The target is a DUF1801 domain-containing protein from Cyclobacteriaceae.

Target sequence: MKTESSNPVLIYLDQLDHPLKPEILKIREIIFSANPDLTEHIKWNAPSFCLEGEDKITYNLSPKKDSIQLVLHRGAKKRDLPKEKLINEDSGLLKWAANDRAVIRFTSMQEILEDETKIQEIIQKWLEVA

Starting antibody Fv, numbered sequentially along each chain: VH: QVQLQETGGGLVQPGGSMKISCVTSGFTFRNADMSWVRQSPGKGLEWVAEIGDKDDGYTTYYAPSVKGRFTVSRDDSQNMVYLQMNNLRAEDTGIYYCAQLEVIPGDDTYWGQGTTVTVSS VL: DIVLTQTPLTLPVSPGQRATISCRASQSLLYSLMFQLNWYQQKPGQPPKLLVHASDILASGVPARFSGSGSGTDFTLTIHPVEPEDFATYYCQQDLRYPITFGGGTKLEIK

Here is the predicted structure of the unmutated complex.
């Protein structure tokens, strides 16, 4: 993880007033543990994590939801839709929006801690192919 | 490609009822919140109703102007969303769009072409 | 309900000029550190098309001549330079809370 004295994501998180802030912070730890080469910035109104300059994982912190969503995607660039889902896994954690975009929803720290290894493995698989 | 297609509009008298439908393809419909938005020359765009997905318990929400008269519903097996409109008034006249309005990272909002409902005496 | 007031109602501009459209909310649209205000473009006979979300983030495929800004209750959409294809009606929309609401629209017209 590359850190600067004024990291915009850390400033954002320090100022964040969200009821699930501890969960958001824990998920960030899991994301970096899955791939320490990720970089981060603020995009789509939330922390977004990039590999080789492309956004791959972004929070959805919409105020109309009572949960945190972690969006696995291939960035903002328009691409041909794959014929199959990008990864094959059966954890039950992924809610697919398209073959190249899926969401993991969190509502509590207990869920995150119970599923930590599964979450990390999903992120690792995603980053290998996305 | 993402496609949304509304059907069922037409002419109806004040006090009447009408049901409009929207069939979708190209996205995972069962995981999306779905909305109806209407448009008229006098009022512009007006959000009308929304129905959440199964994980949200299919929770419904309504604009004050239609609450108690309109019912939104969905059929996930057919990728369909519906709007039952009762006790229609002249001010309900407009183009009714089916829409997926949530902006998810890496995506957009999706709208159909609309179906016209005319409430005329 | 959150009321969105757009000004002006009609904005005549010439191609190549700057257009600025305002949206004022009846209460703050802040959620955490972000403003829950979107901008849509609508051309006759078409559904609305998202241009900007969260006050200042361009939607996919939207040209860089579009930009959003603002804070709290006061927001703007800027088009510079205006191109012939930009003559349309523009709506702001909040998605902070139900009921979701739109502004009254601003028609951008050729001068």
């Amino acid at each position: 993880m590359k850190t600067e004295s004024s990291n915009p994501v850390l400033i954002y998180l320090d100022q964040l007033d969200h009821p699930l802030k501890p969960e958001i912070l824990k998920i960030r730890e899991i994301i970096f543990s899955a791939n320490p080469d990720l970089t981060e910035h603020i995009k789509w109104n939330a922390p977004s994590f990039c590999l080789e300059g492309e956004d791959k994982i972004t929070y959805n912190l919409s105020p109309k939801k009572d949960s945190i969503q972690l969006v696995l995607h291939r960035g903002a660039k328009k691409r041909d839709l794959p014929k199959e889902k990008l990864i094959n896994e059966d954890s039950g954690l992924l809610k697919w929006a398209a073959n190249d975009r899926a969401v993991i929803r969190f509502t509590s720290m207990q869920e995150i801690l119970e599923d930590e290894t599964k979450i990390q493995e999903i992120i690792q698989k995603w980053l290998e192919v996305a | 490609q993402v496609q949304l297609q509304e059907t069922g509009g037409g002419l109806v008298q004040p006090g009447g009822s009408m049901k409009i439908s929207c069939v979708t393809s190209g996205f995972t419909f069962r995981n999306a919140d779905m909305s109806w938005v209407r448009q008229s020359p006098g009022k512009g765009l007006e959000w009308v109703a929304e129905i959440g997905d199964k994980d949200d318990g299919y929770t419904t929400y309504y604009a004050p102007s239609v609450k108690g008269r309109f019912t939104v519903s969905r059929d996930d097996s057919q990728n369909m969303v519906y709007l039952q409109m009762n006790n229609l008034r002249a001010e309900d006249t407009g183009i009714y769009y089916c829409a997926q309005l949530e902006v998810i990272p890496g995506d957009d909002t999706y709208w159909g072409q609309g179906t016209t409902v005319t409430v005329s005496s | 309900d959150i009321v969105l007031t757009q000004t002006p109602l009609t904005l005549p501009v010439s191609p190549g000029q700057r257009a600025t459209i305002s949206c004022r909310a009846s209460q703050s649209l802040l959620y955490s550190l972000m403003f829950q205000l979107n901008w849509y473009q609508q051309k006759p006979g078409q559904p609305p098309k998202l241009l900007v979300h969260a006050s200042d983030i361009l939607a996919s495929g939207v040209p860089a001549r579009f930009s959003g800004s603002g804070s709290g209750t006061d927001f703007t959409l800027t088009i510079h330079p205006v191109e012939p294809e930009d003559f349309a009606t523009y709506y702001c929309q909040q998605d902070l809370r139900y009921p979701i609401t739109f502004g009254g629209g601003t028609k951008l017209e050729i001068k």

All structures and binding outcomes here are computed predictions, not measurements.

## VH I104E/VL L33Y

VH Ile104 in CDR-H3 packs against target Val71, and VL Leu33 in CDR-L1 against target Tyr12 and Gln15. Could I104E/L33Y give the binder a tighter predicted hold?

Result: No, a far looser one, with no reliable pose. Placing a charge against valine may be costly, but the two substitutions cannot be judged separately.

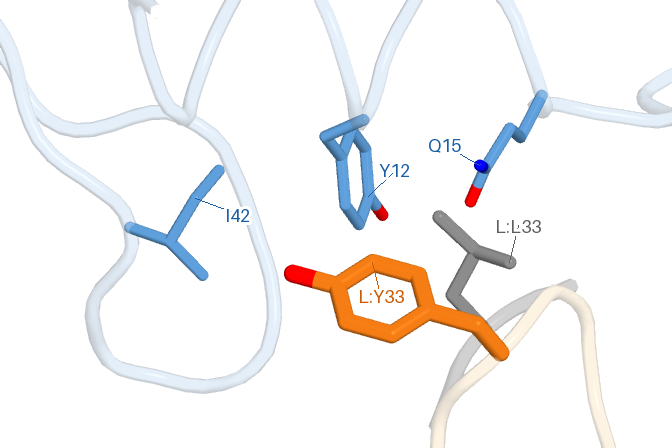
VL L33Y is overlaid on the parent's pose near target Tyr12, Gln15 and Ile42, with the old side chain gray, the new orange and the target blue. Throughout, dashed lines are the polar contacts of just the one model drawn; the text counts only contacts that most of the models share.

## VH I104K

VH Ile104 makes a nonpolar contact with target Val71. Does predicted binding get worse or better with I104K alone?

Result: Much worse, most likely. No convincing complex emerges. Mutants with either charge here fare badly, suggesting that the position needs a hydrophobic side chain.

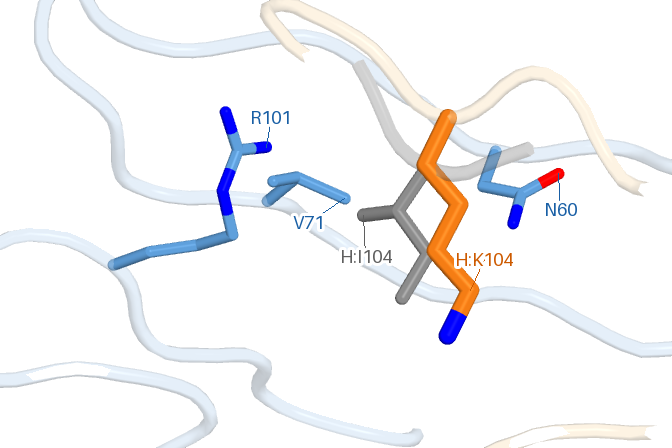
VH I104K is shown with target Asn60, Val71 and Arg101.

## VH P105R

VH Pro105 in CDR-H3 sits against target Trp44, Thr58, Val71 and His73. Is P105R expected to make a better or a worse binder?

Result: A far worse binder, without a dependable pose. Arginine is probably too long and too charged for this largely uncharged patch.

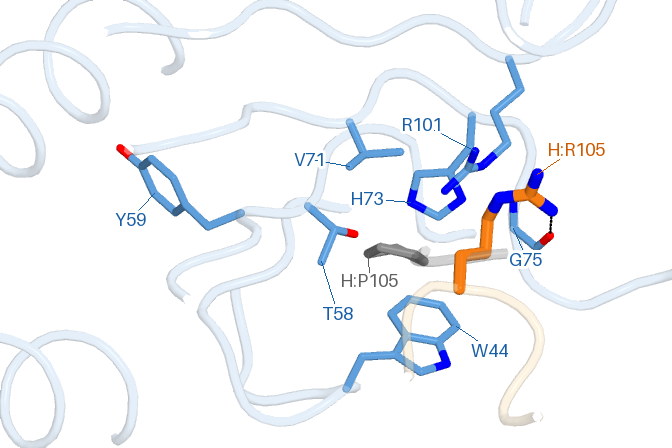
VH P105R is shown with target Trp44, Thr58, Val71, His73 and Arg101.

## VH N31D

VH Asn31 in CDR-H1 touches target Lys95 and hydrogen-bonds to the backbone of target Trp96. Could N31D tighten the modelled hold?

Result: No, it loosens greatly, and the binder's placement becomes uncertain. An acid beside lysine looks attractive, but aspartate lacks asparagine's hydrogen-bond donor, which may matter beside the target backbone.

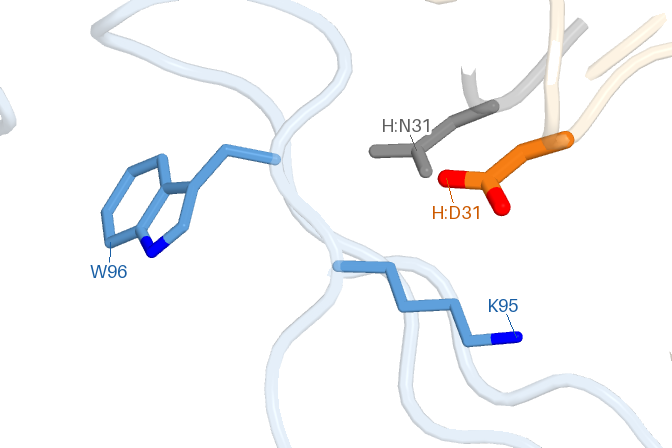
VH N31D is shown with target Lys95 and Trp96.

## VH D107E/VL S60V

VH Asp107 in CDR-H3 forms a salt bridge with target Arg101, while VL Ser60 in CDR-L2 hydrogen-bonds to the backbone of target Ala76. Does computed binding get worse or better with D107E/S60V?

Result: Worse, most likely. Glutamate keeps the salt bridge, valine merely packs on Ala76, and VH Ile104 leaves target Val71. The lost hydrogen bond and packing may outweigh a new bond from the VH Pro105 backbone to Arg101, though neither substitution is isolated.

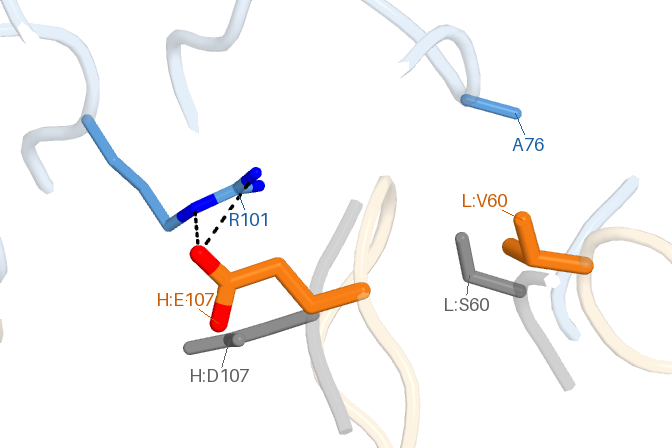
VH D107E/VL S60V is shown with target Arg101 and Ala76.

## VH G106A/VL M34V

VH Gly106 in CDR-H3 grazes target Trp44, His73, Gly75 and Arg101. VL Met34 in CDR-L1 packs on target Ile42 and Asn45. Does G106A/M34V make a better or a worse predicted binder?

Result: A worse binder. Alanine only brushes Arg101, valine retains only Asn45, and VH Ile104 loses target Val71. CDR-H3 may have shifted, but either substitution could be responsible.

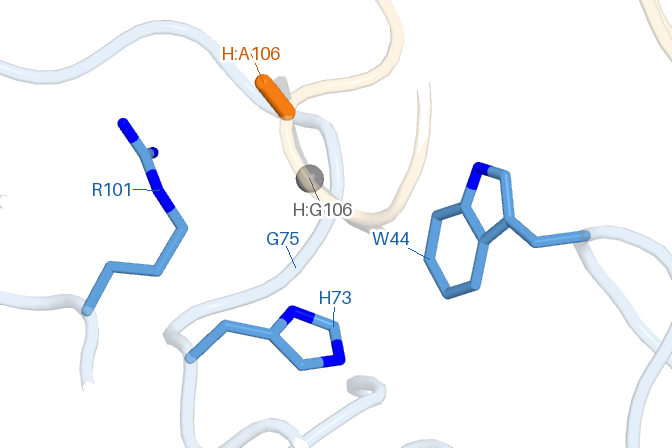
VH G106A is shown with target Trp44, His73, Gly75 and Arg101.

## VH P105L

The ring of VH Pro105 rests on target Trp44, Thr58, Val71 and His73. Could P105L give a tighter predicted hold?

Result: Yes, a tighter hold, and this mutant becomes the parent. Leucine keeps those contacts and adds a backbone hydrogen bond to Trp44. Elsewhere, VH Asp56 gains a salt bridge with target Arg105, while VH Thr28 loses its bonds to target Ala97. Leucine plausibly fills the patch better while freeing the backbone from proline's ring.

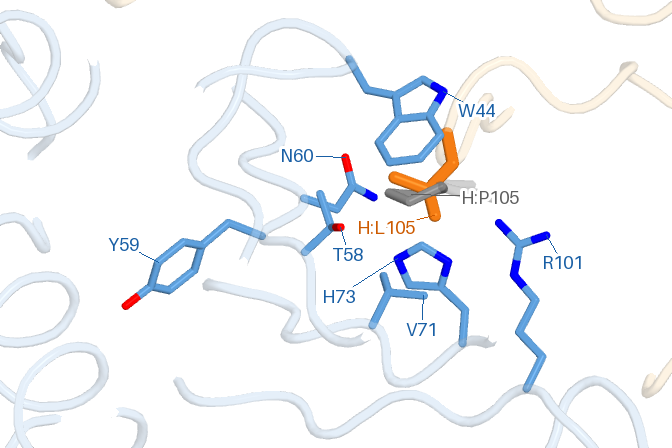
VH P105L is shown with target Trp44, Thr58, Val71 and His73.

## VH N31W/G106E

In this parent, VH Asn31 packs on target Lys95, and VH Gly106 lightly touches target Trp44. Does predicted binding get worse or better with N31W/G106E?

Result: Better, most likely, and both substitutions are carried forward. Tryptophan packs on Lys95 and target Ala97 and hydrogen-bonds to the target Trp96 backbone. Glutamate finds no stable partner, and VH Asp107 loses its salt bridge with target Arg101. The broad ring, which retains a donor, may help, but credit belongs to the pair.

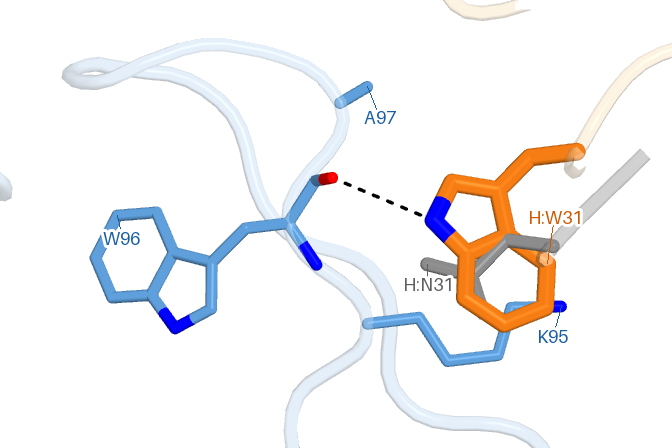
VH N31W is shown with target Lys95, Trp96 and Ala97.

## VH E106I

VH Glu106 has no persistent contact with the target. Is E106I expected to make a better or a worse binder?

Result: A far worse binder. Isoleucine just brushes target Arg101. VH Ile104 moves from target Val71 to Asn60, and VH Leu105 loses its backbone bond to target Trp44. A branched, nonpolar residue here probably distorts the loop, so even a position without contacts can matter.

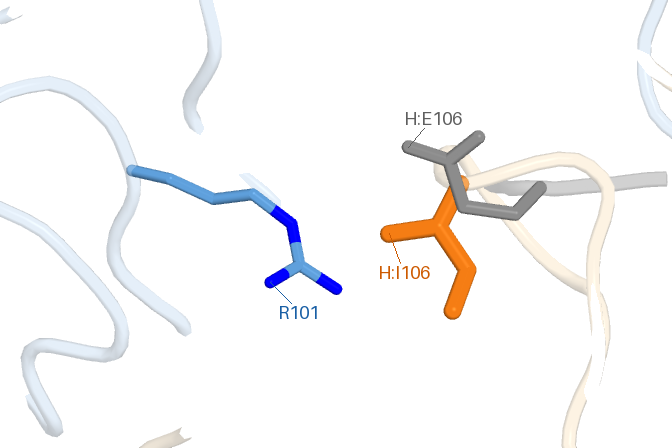
VH E106I is shown with target Arg101.

## VL Y31H

VL Tyr31 in CDR-L1 packs on target Leu16, Leu61 and Pro63 and hydrogen-bonds to the Leu61 backbone. Could Y31H tighten the computed hold?

Result: No, the hold is far looser. Histidine keeps only Pro63, apparently being too short to reach the leucines or replace the hydrogen bond.

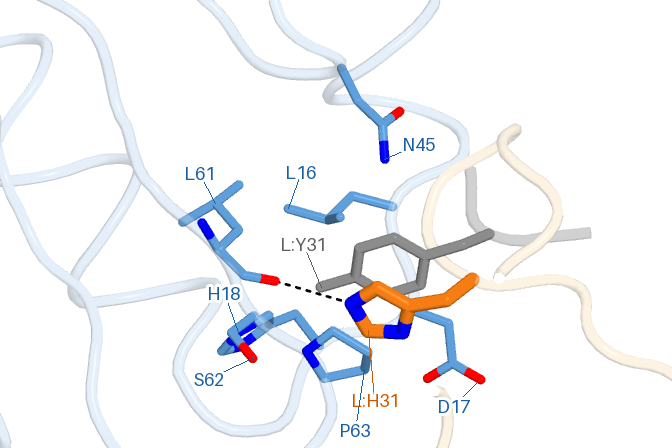
VL Y31H is shown with target Leu16, His18, Leu61 and Pro63.

## VH D55W

VH Asp55 in CDR-H2 packs on target Lys95 and Arg105, with a salt bridge to the lysine and a backbone hydrogen bond to the arginine. Does modelled binding get worse or better with D55W?

Result: Most likely neither, so the parent stays. Tryptophan loses both polar bonds but still lies against both residues. Packing along their long side chains may compensate.

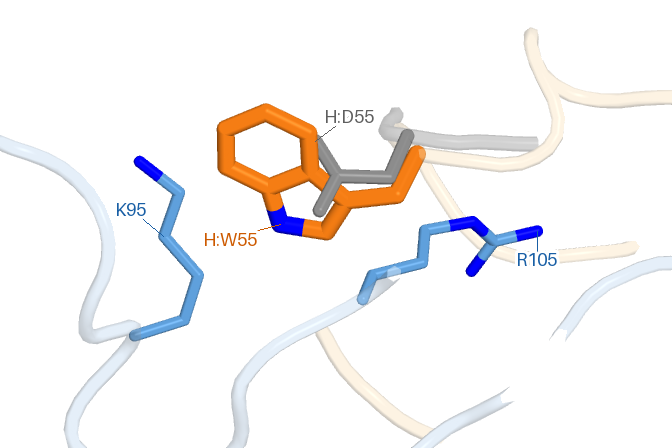
VH D55W is shown with target Lys95 and Arg105.

## VH L105Y

VH Leu105 contacts target Trp44, Thr58, Val71, His73 and Arg101, and its backbone bonds to Trp44. Does L105Y make a better or a worse predicted binder?

Result: A much worse binder, with no trustworthy pose. The rigid aromatic ring is probably too large for this space.

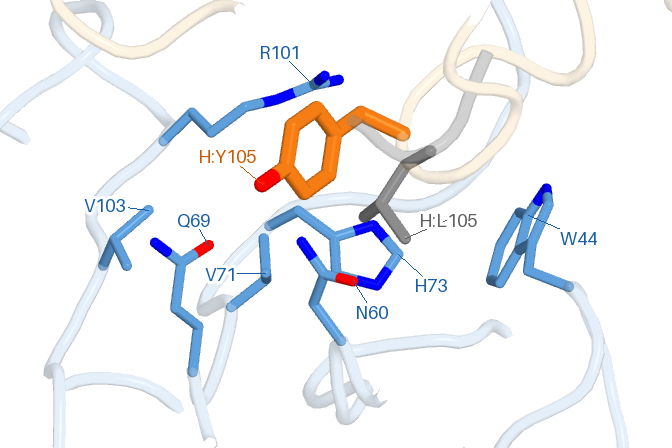
VH L105Y is shown with target Trp44, Val71, His73 and Arg101.

## VH L105W

The parent's VH Leu105 nestles against the same patch around target Trp44 and Val71. Could L105W give a tighter predicted hold?

Result: No, a far looser one. Tryptophan retains only target Arg101, and VH Ile104 slips from Val71 to target Asn60. As with tyrosine, excess bulk is the likely cause.

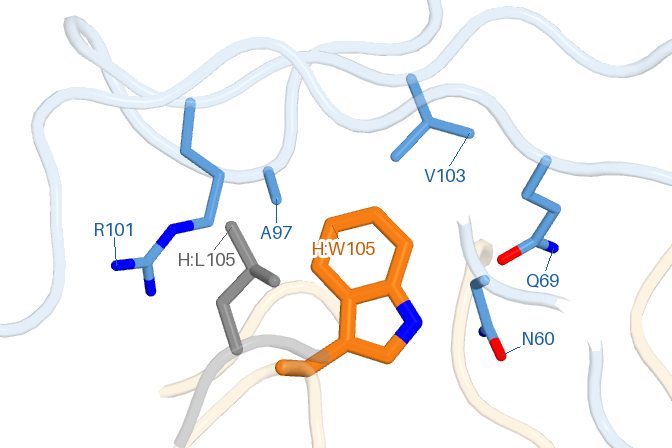
VH L105W is shown with target Asn60, Gln69, Arg101 and Val103, the parent overlaid on the mutant's pose.

## VL Y98L

VL Tyr98 in CDR-L3 lies against target Lys64. Does predicted binding get worse or better with Y98L?

Result: Much worse, most likely. Leucine still touches Lys64, but VH Ile104 loses target Val71 and its backbone bond to target Arg101. An aromatic face may suit lysine better, though the local contacts do not explain so large a drop.

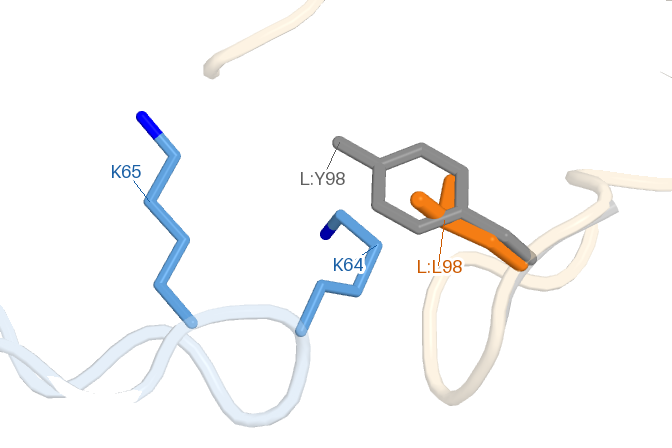
VL Y98L is shown with target Lys64 and Lys65.

## VH L105I

VH Leu105 combines packing on target Trp44, Thr58, Val71, His73 and Arg101 with a backbone bond to Trp44. Is L105I expected to make a better or a worse binder?

Result: A worse binder. Isoleucine touches the same residues but loses that bond, and VL Tyr31 leaves target Leu16. Branching closer to the backbone may hinder the loop's fit, so shape seems to matter as well as size.

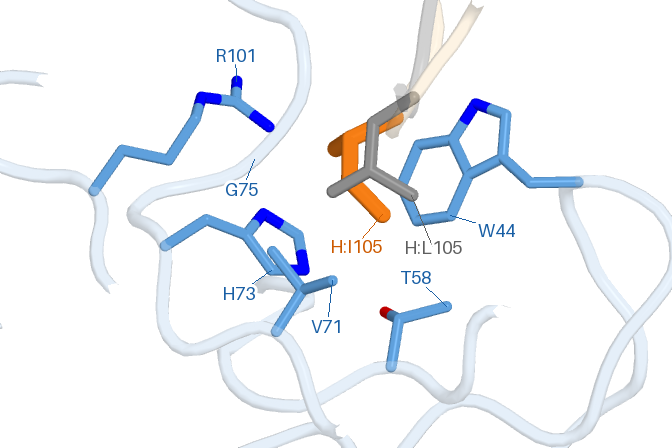
VH L105I is shown with target Trp44, Thr58, Val71 and His73.

## VL M34S

VL Met34 now packs only on target Asn45. Could M34S tighten the modelled hold?

Result: Yes, a tighter hold, and the substitution is kept. Serine scarcely touches Asn45, but VH Asp107 regains its salt bridge with target Arg101, and VL Tyr31 hydrogen-bonds to target His18. VH Thr28 replaces VH Trp31 in bonding to the target Trp96 backbone. The benefit seems indirect, with a small polar residue perhaps letting neighbouring loops settle.

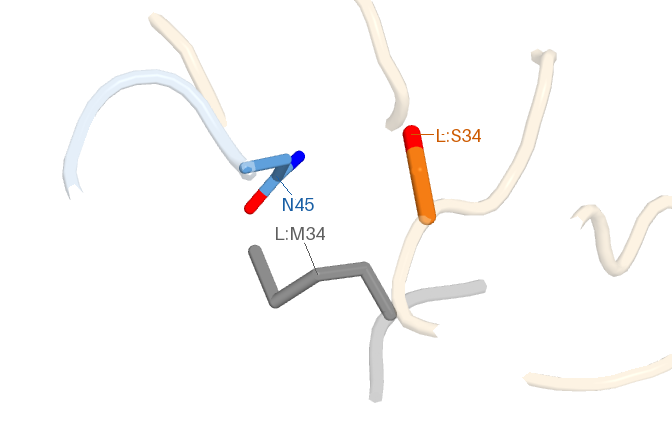
VL M34S is shown with target Asn45.

## What the predictions favor

The best design carries VH N31W/P105L/G106E and VL M34S. It has a confidently modelled interface and is predicted to bind far better than the start.

Its sequence is: VH: QVQLQETGGGLVQPGGSMKISCVTSGFTFRWADMSWVRQSPGKGLEWVAEIGDKDDGYTTYYAPSVKGRFTVSRDDSQNMVYLQMNNLRAEDTGIYYCAQLEVILEDDTYWGQGTTVTVSS VL: DIVLTQTPLTLPVSPGQRATISCRASQSLLYSLSFQLNWYQQKPGQPPKLLVHASDILASGVPARFSGSGSGTDFTLTIHPVEPEDFATYYCQQDLRYPITFGGGTKLEIK

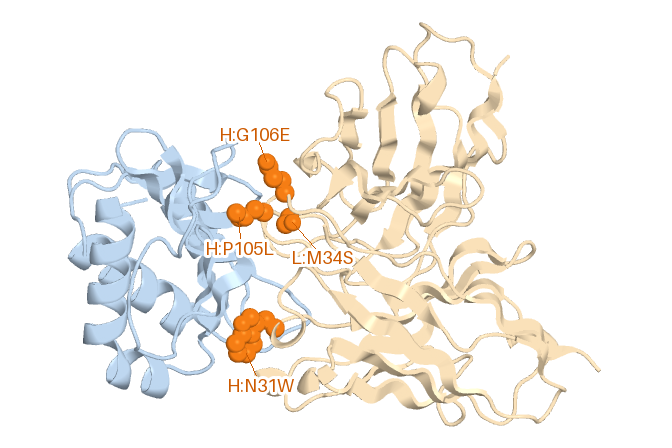
The whole final complex shows the target in pale blue, the binder in pale orange and the substituted side chains as orange spheres.

The predictions favor medium-sized aliphatic residues in CDR-H3: VH Ile104 on target Val71, and VH Leu105 against target Trp44, Thr58, Val71 and His73. Glutamate suits VH position 106 far better than isoleucine and ultimately hydrogen-bonds to Trp44.

Around this core, binder acids meet target bases: VH Asp33 with Lys65, VH Asp53 and Asp55 with Lys95, VH Asp56 with Lys65 and Arg105, and VH Asp107 with Arg101. Of these, Asp55 can give way to tryptophan.

Aromatics are favored at VL Tyr31 by target Pro63 and VL Tyr98 by target Lys64. VH Trp31 fits by target Lys95, though it is tested only alongside G106E. At VL position 34, serine is preferred to methionine.

The predictions argue against charge at VH 104, arginine or aromatic bulk at VH 105, aspartate at VH 31, and shrinking either of those VL tyrosines. Loss of the Ile104 contact with target Val71 is a recurring warning sign.